# Editing a minibinder against a Sphingobium STAS/SEC14 domain protein

The target was a STAS/SEC14 domain-containing protein from Sphingobium, possibly a single domain of it. Its site combined a leucine-rich helix with neighboring loops, offering both hydrophobic side chains and hydrogen-bonding groups.

Target sequence: MRVFSPAARGHLAFEVRERDGCVRVFGAGLWSPDEAQAHFRALEQTILKLRRERAPVRVLVNLREAAVQTAQTADLMRTWTARIYRAADRVAVVCATTLLALQIRHVANVPNLATFQDVFLAEEWIGEPDPA

Starting 94-residue minibinder: SIFTAAELKKIEALLQEILDALNSGKPGVMEKVLDKIERDALPFLKRMGKEAEQRLSLEQLLQLARAQRAEAAGNPEAVKPYERFEKIFEKALA

Here is the predicted structure of the unmutated complex.
């Protein structure tokens, strides 16, 4: 049986994979609104740069260790994801639970987003060619 | 899974309705959802609590409500629906 316990501390971070420019986000626990805001601000700057160099942008968000976020943090996610992502971008989000996947789909109204339980399936989907 | 395809759709709809209420930040919206759960869905919620994945989803909802209650501390009108939510879900997961 899986046992949910809240992480003692929330964490959000990202890096850009050198070989293909894929942005890889990792999130764990519950994030404070200030941490989420700082994360998204830095992420936006990075994505704008990548879009100029390697448009469109591909993002893998690994949230297997993340909790379902509070209403305040969810509102920040809604605002920032609508601001950051474009129709040509591709965002895969890895979620451990149906509930987190539902929160992500509800909040992150991103045109080309999909949720997965398996990181390998998310990697495959991120790597698929865009439709002509 | 101990749930049929129709029941899985019902589970998703129920989880989405609860999450929408939590995301609204509106005490009245939460109270209406809790009324519906107590009237129509409490046995189903208890069944969900017996299957590992669905129990985890309910536990995450409870943890979220507890976190939002803490954020609403100092606003008595906002806190009461979360207290009620916690009691209902603790009973369902017992």
């Amino acid at each position: 049986m899986r046992v949910f316990s809240p992480a003692a501390r929330g964490h959000l971070a990202f890096e850009v994979r050198e070989r293909d420019g894929c942005v890889r986000v990792f999130g764990a626990g519950l994030w404070s609104p200030d941490e989420a805001q700082a994360h998204f601000r830095a992420l936006e700057q990075t994505i704008l740069k990548l879009r100029r160099e390697r448009a469109p942008v591909r993002v893998l968000v690994n949230l297997r260790e993340a909790a379902v976020q509070t209403a305040q943090t969810a509102d920040l996610m809604r605002t920032w994801t609508a601001r950051i992502y474009r129709a040509a971008d591709r965002v895969a989000v890895v979620c451990a639970t149906t509930l987190l996947a539902l929160q992500i789909r509800h909040v992150a109204n991103v045109p080309n987003l999909a949720t997965f339980q398996d990181v390998f399936l998310a990697e495959e989907w991120i790597g698929e060619p865009d439709p002509a | 899974s101990i749930f049929t395809a129709a029941e899985l759709k019902k589970i998703e709809a129920l989880l989405q309705e609860i999450l929408d209420a939590l995301n609204s930040g509106k005490p009245g919206v939460m109270e209406k959802v809790l009324d519906k759960i107590e009237r129509d869905a409490l046995p189903f919620l208890k069944r969900m609590g017996k299957e590992a994945e669905q129990r985890l989803s309910l536990e995450q909802l409870l943890q979220l409500a507890r976190a939002q209650r803490a954020e609403a501390a100092g606003n008595p009108e906002a806190v009461k629906p979360y207290e009620r939510f916690e009691k209902i879900f603790e009973k369902a997961l017992a």

The binder met this site with helices 1 and 3. All structures and binding outcomes here were computed, not measured.

## Trial 1: L61V and Q68I

In binder helix 3, Leu61 rested against target Leu99, while Gln68 had no consistent partner. Per the model, binding after L61V and Q68I fell relative to the start. No reliable pose emerged to show which edit was responsible.

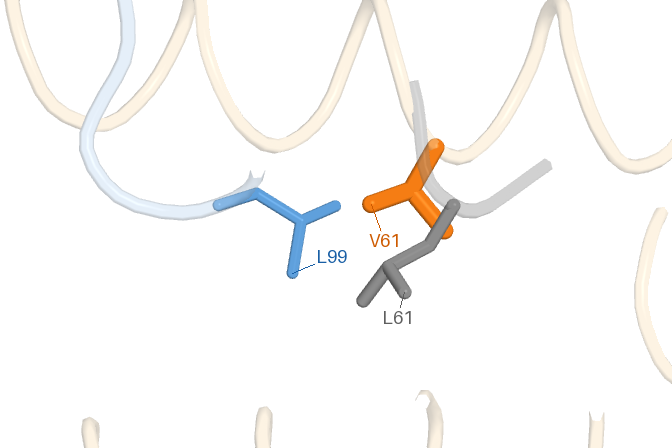
L61V beside target Leu99, with the old side chain gray, the new one orange and the target blue. Only one of the repeated predictions is pictured each time, with dashes for its possible hydrogen bonds; the text goes by what most predictions agree on, which may be fewer bonds.

## Trial 2: D20S

Binder Asp20, in helix 1, made no lasting target contact. Introducing D20S left predicted affinity about the same. Serine found no partner either, suggesting the position contributed little, and the edit was dropped.

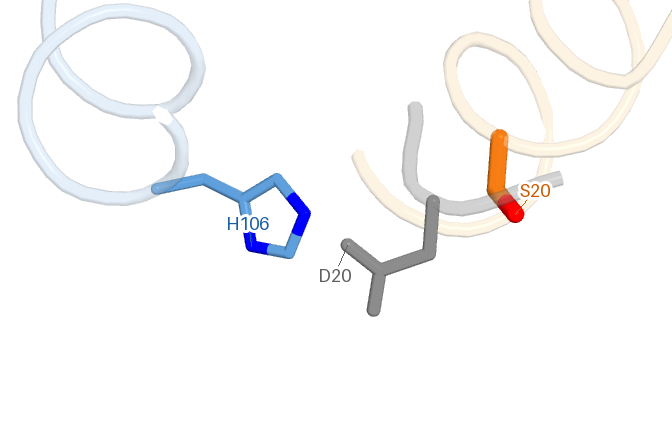
D20S with target His106.

## Trial 3: L56K and L61K

Binder Leu56 and Leu61, both in helix 3, lay against target Thr97 and Leu99, respectively. When it came to L56K and L61K, modelled binding got far worse. The pose was uncertain, but burying charges in place of leucines is usually costly.

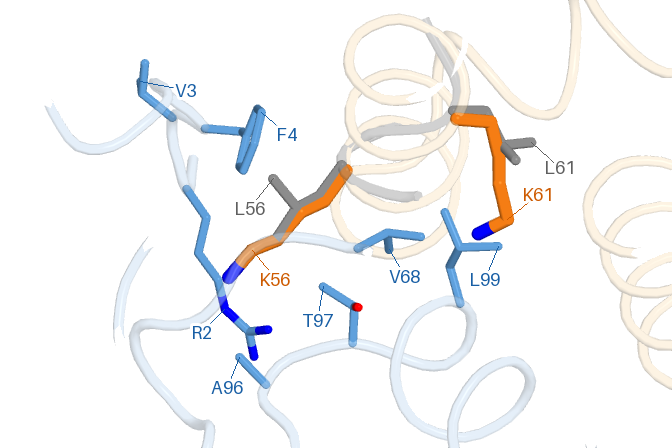
L56K and L61K overlaid on the earlier pose, with target Thr97 and Leu99.

## Trial 4: E53M and E59D

In binder helix 3, Glu53 hydrogen-bonded to target Thr98 and Gln117, while Glu59 had no regular contact. With E53M and E59D, binding was expected to decrease. The variant could not be placed reliably, though methionine's inability to replace those bonds was a plausible cause.

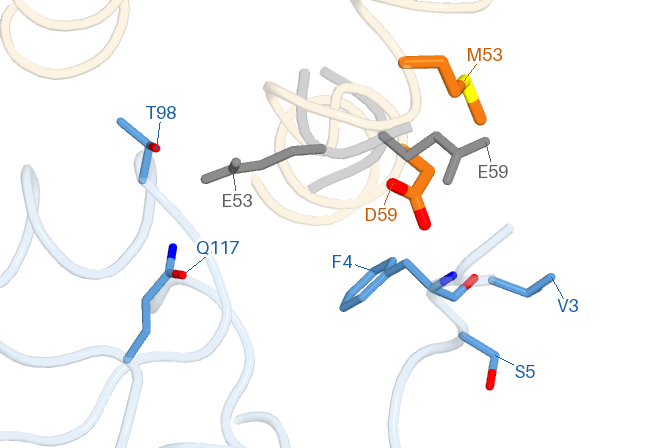
E53M and E59D overlaid on the earlier pose, with target Phe4, Thr98 and Gln117.

## Trial 5: E59F and L61K

E59F changed the binder's unengaged Glu59, and L61K replaced its leucine facing target Leu99. The predicted verdict was strongly unfavorable. There was no dependable pose, but a second large loss involving Lys61 suggested that lysine suited this hydrophobic spot poorly.

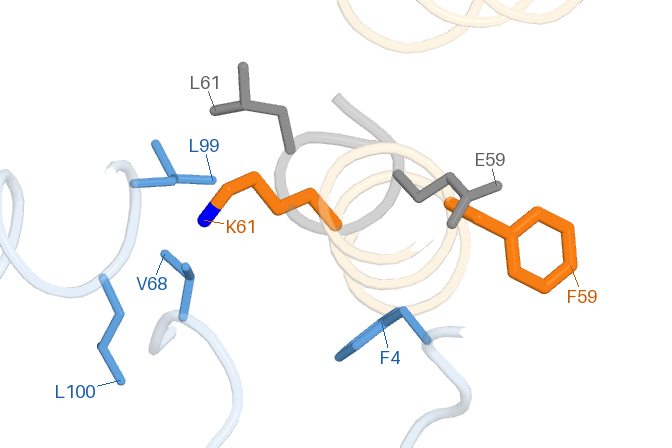
E59F and L61K overlaid on the earlier pose, with target Phe4 and Leu99.

## Trial 6: Q60M and L61M

Binder Gln60, in helix 3, hydrogen-bonded to target Thr97, and binder Leu61 touched target Leu99. After Q60M and L61M, computed binding moved sharply downward. The geometry was unresolved; losing glutamine's amide may have hurt, but neither edit was isolated.

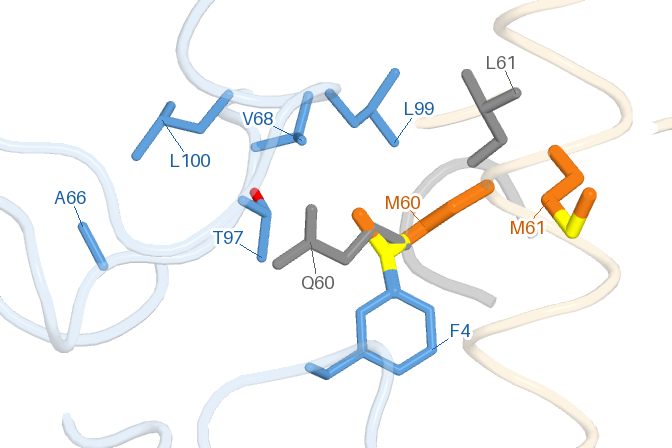
Q60M and L61M with target Ala66, Thr97 and Leu99.

## Trial 7: E59Q and L61E

E59Q neutralized the binder's unpartnered Glu59, while L61E put an acid where leucine had met target Leu99. Together they compromised predicted affinity. No trustworthy pose resulted, but position 61 seemed to welcome neither sign of charge.

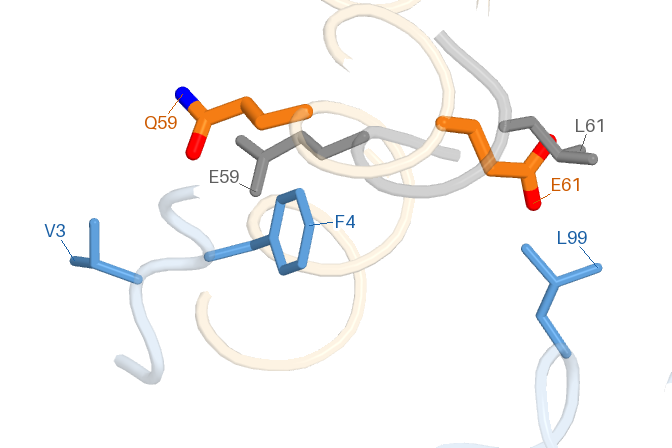
E59Q and L61E overlaid on the earlier pose, with target Phe4 and Leu99.

## Trial 8: E59W

Binder Glu59 had no steady hold on the target. With E59W, predicted binding stayed about where it was. Tryptophan reached target Phe4, but that aromatic contact apparently added little, and it was not kept.

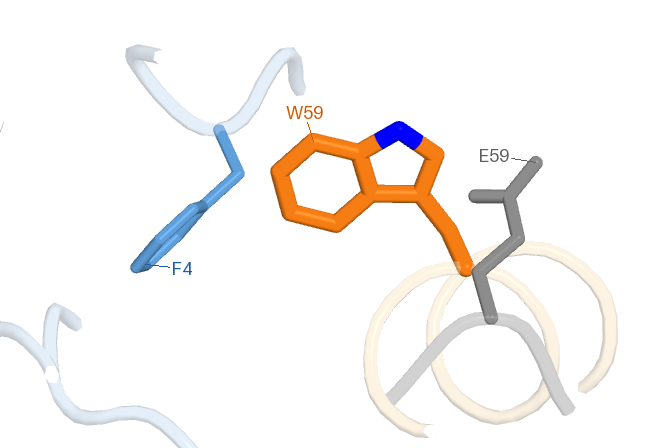
E59W with target Phe4.

## Trial 9: E71Q

Farther along helix 3, binder Glu71 also lacked a stable contact. The E71Q variant was expected to bind about level with the best design so far, still the start. Glutamine likewise stayed unengaged, probably explaining the tie, and was not retained.

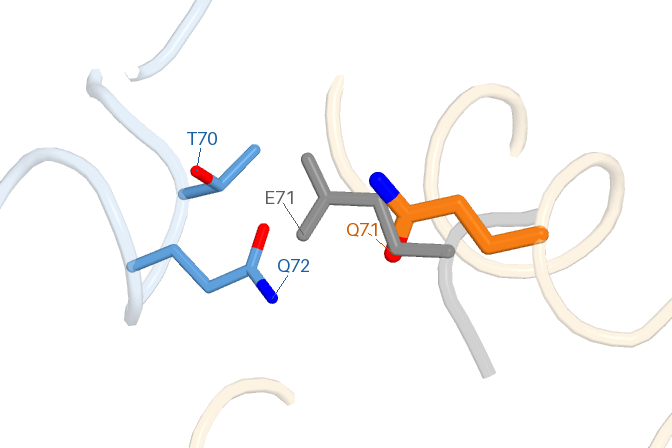
E71Q with target Thr70 and Gln72.

## Trial 10: E12K and E71N

Binder Glu12, in helix 1, leaned on target Thr98, while binder Glu71 was free. For E12K with E71N, the predicted verdict was favorable, and both were carried forward.

Binder Lys12 lay against target Leu102, binder Gln63 gained contact with target Leu30, and binder Asn71 remained unpartnered. Lysine's long hydrocarbon stem may have suited the leucine, although the pairing left the credit unsettled.

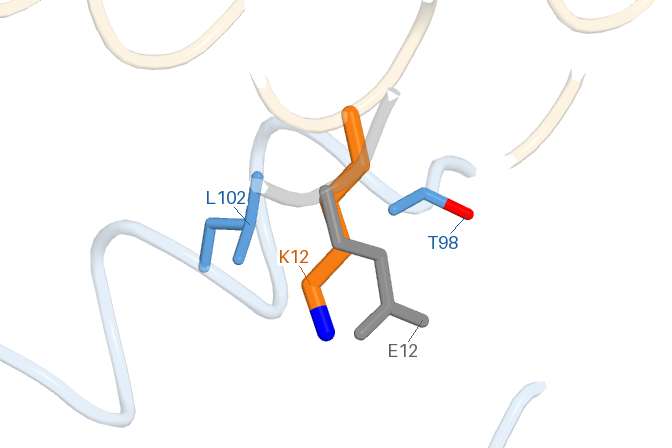
E12K with target Thr98 and Leu102.

## Trial 11: Q60W

Binder Gln60 now touched target Ala67 and hydrogen-bonded to the target's Thr97 and Ala66 backbone. Per the model, binding after Q60W dropped far below the best design so far. No convincing pose remained; the bulky ring probably could neither fit nor bridge those polar groups.

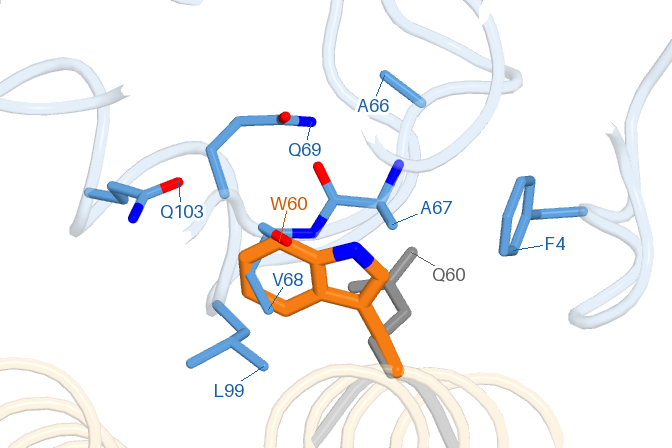
Q60W overlaid on the earlier pose, with target Ala66, Ala67 and Val68.

## Trial 12: N23I and Q60M

Binder Asn23, in helix 1, touched target Ala71 and hydrogen-bonded to its backbone, while binder Gln60 bridged target Ala66 and Thr97. Introducing N23I and Q60M reduced predicted affinity.

The isoleucine still touched target Ala71, and the methionine met target Val68 and Thr97, but both positions lost their hydrogen bonds. Packing apparently could not compensate, even with contacts added elsewhere.

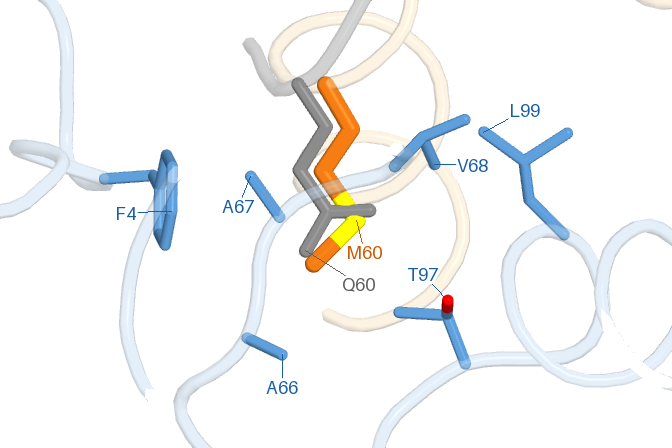
Q60M with target Ala66, Val68 and Thr97.

## Trial 13: Q16M and L64T

Gln16 in binder helix 1 grazed target Leu102 and His106, and Leu64 in binder helix 3 covered target Val68 and Thr70. With Q16M and L64T, modelled binding held roughly steady, so neither was kept.

The methionine engaged both its neighbors more fully, while the threonine retained target Thr70 and hydrogen-bonded to the target's Val68 backbone. Those gains may have been offset by losing leucine's hydrophobic surface.

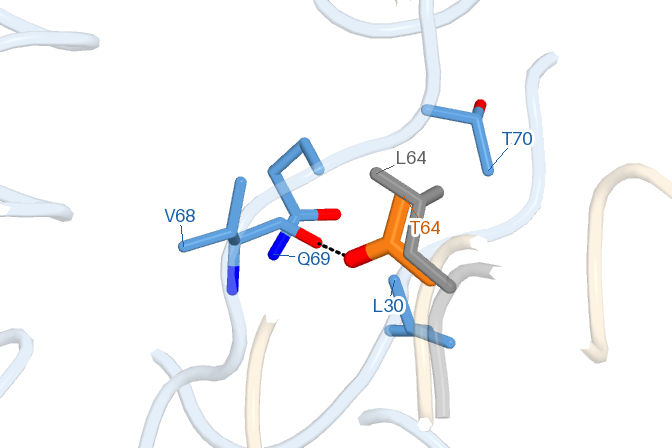
L64T with target Val68 and Thr70.

## Trial 14: E53A

Binder Glu53 touched target Thr97 and hydrogen-bonded to target Gln117 and Thr98, including the latter's backbone. Once E53A was made, binding was expected to decrease. Alanine had no lasting contact, and binder Leu64 slipped off target Val68. This single edit suggested that glutamate's reach and polar tip mattered.

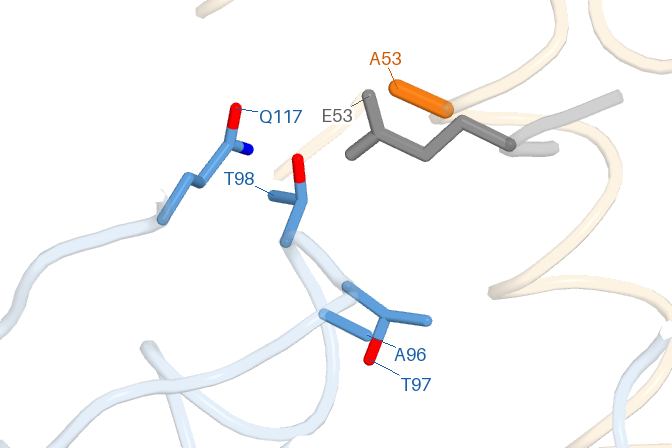
E53A with target Thr97, Thr98 and Gln117.

## Trial 15: L19F and N23V

In binder helix 1, Leu19 nestled among target Val68, Leu99 and Gln103, while Asn23 bonded to the target's Ala71 backbone. For L19F with N23V, the computed verdict was very unfavorable. Without a reliable pose, crowding by the ring and valine's poor helix propensity remained only possible explanations.

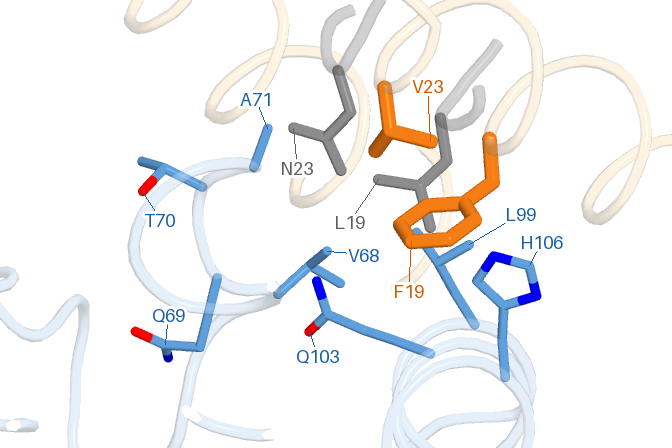
L19F and N23V with target Val68, Ala71, Leu99 and Gln103.

## Trial 16: N23L and S57N

Binder Asn23 still held target Ala71, and Ser57 in binder helix 3 touched target Leu99. After N23L and S57N, predicted binding moved upward, and both edits joined the best design so far.

The leucine kept contact with target Ala71 without the hydrogen bond, so that bond was evidently dispensable. Binder Asn57 and Gln68 gained bonds to the target backbone at Leu99 and Ala71, respectively, although binder Glu53 lost some of its own. Leucine's helix preference and asparagine's longer reach could each have helped.

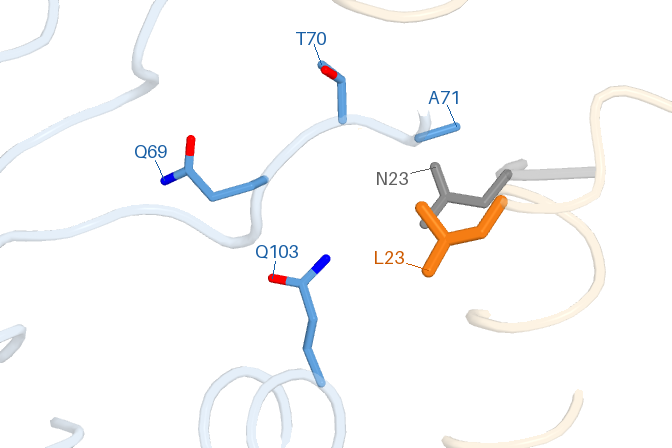
N23L with target Thr70 and Ala71.

## Trial 17: L61M and Q63Y

In binder helix 3, Leu61 contacted target Leu99 and Gln63 contacted target Pro6. Introduced together, L61M and Q63Y lowered predicted affinity. Methionine kept the same partner, while tyrosine spread across target Phe4, Pro6, Leu30 and Ala67. These broader contacts did not explain the loss.

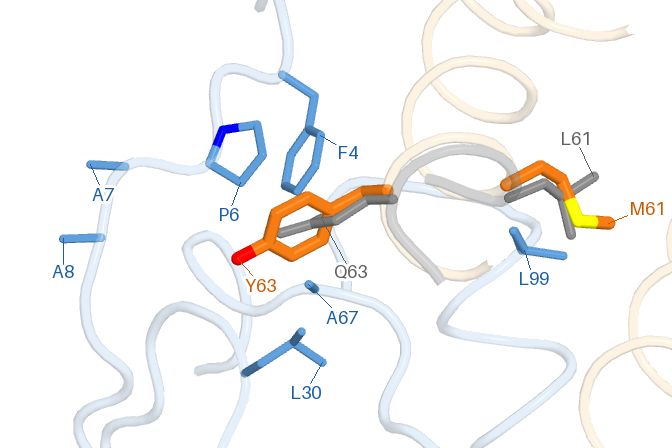
L61M and Q63Y with target Phe4, Pro6, Leu30 and Leu99.

## Trial 18: L19F and L23P

Binder Leu19 sat against target Leu99 and Gln103, and binder Leu23 against target Ala71. With L19F and L23P, modelled binding got much worse.

Phenylalanine kept those partners and added target Val68, while proline only skimmed target Ala71. Proline likely strained helix 1, though Phe19 was also suspect, having now appeared in two large losses.

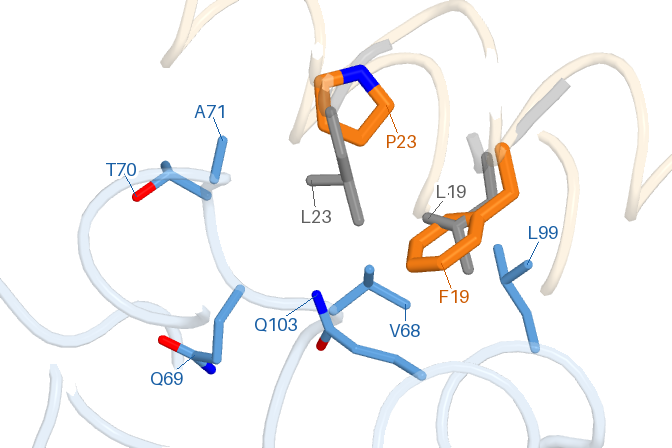
L19F and L23P with target Val68, Ala71, Leu99 and Gln103.

## Trial 19: L61A

L61A shortened the binder's Leu61, which still pressed on target Leu99. Binding was expected to increase greatly over the best design so far, and the edit was kept.

Alanine hardly reached target Leu99, but binder Leu15 settled onto target Thr98 and Leu99, and binder Leu64 shifted from target Thr70 to Val68. Removing bulk may have let both helices seat better. The earlier valine was also smaller than leucine, but it branches near the backbone and came paired with Q68I.

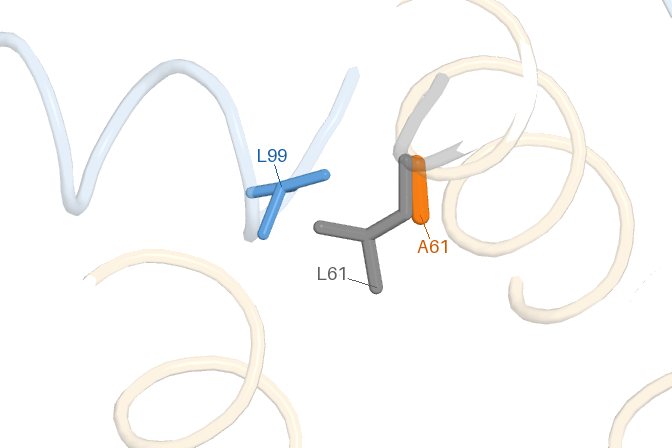
L61A with target Leu99.

## The final design

The overall best came from trial 19 and carried E12K, N23L, S57N, L61A and E71N. It was predicted to bind far better than the start, with a confidently modelled interface.

Final sequence: SIFTAAELKKIKALLQEILDALLSGKPGVMEKVLDKIERDALPFLKRMGKEAEQRLNLEQALQLARAQRANAAGNPEAVKPYERFEKIFEKALA

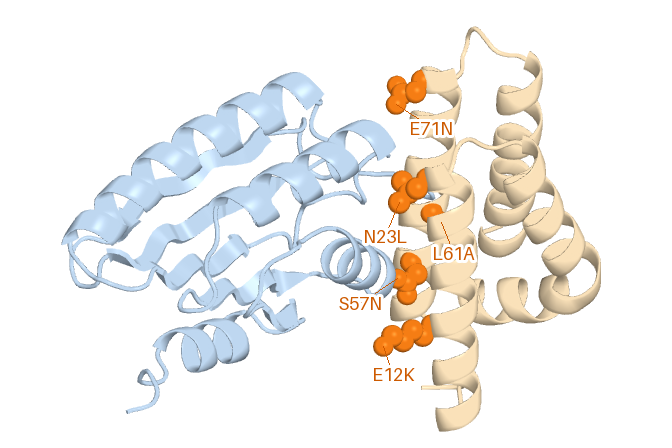
The final complex, with the target pale blue, the binder pale orange and side chains differing from the start as orange spheres.

## What this target wants from a binder

Along binder helix 1, the predictions favored aliphatic packing: Leu15 and Leu19 around target Leu99, Lys12 and Gln16 against target Leu102, and Leu23 on target Ala71.

Along binder helix 3, they favored polar side chains able to hydrogen-bond: Glu53 to target Gln117, Asn57 to the target's Thr98 and Leu99 backbone, Gln60 to the target's Thr97 and Ala66 backbone, and Gln68 to the target's Ala71 backbone. Binder Leu64 covered target Val68. The clearest single lesson was to keep binder position 61 small, with alanine.

The predictions argued against trimming binder Glu53 or replacing binder Gln60 with a hydrophobic residue. Paired edits also cautioned, less conclusively, against charge at binder position 61, phenylalanine at 19 and proline at 23. Extra aromatic contact with target Phe4 brought no predicted gain in the variants tried, so fit appeared to matter more than added contact.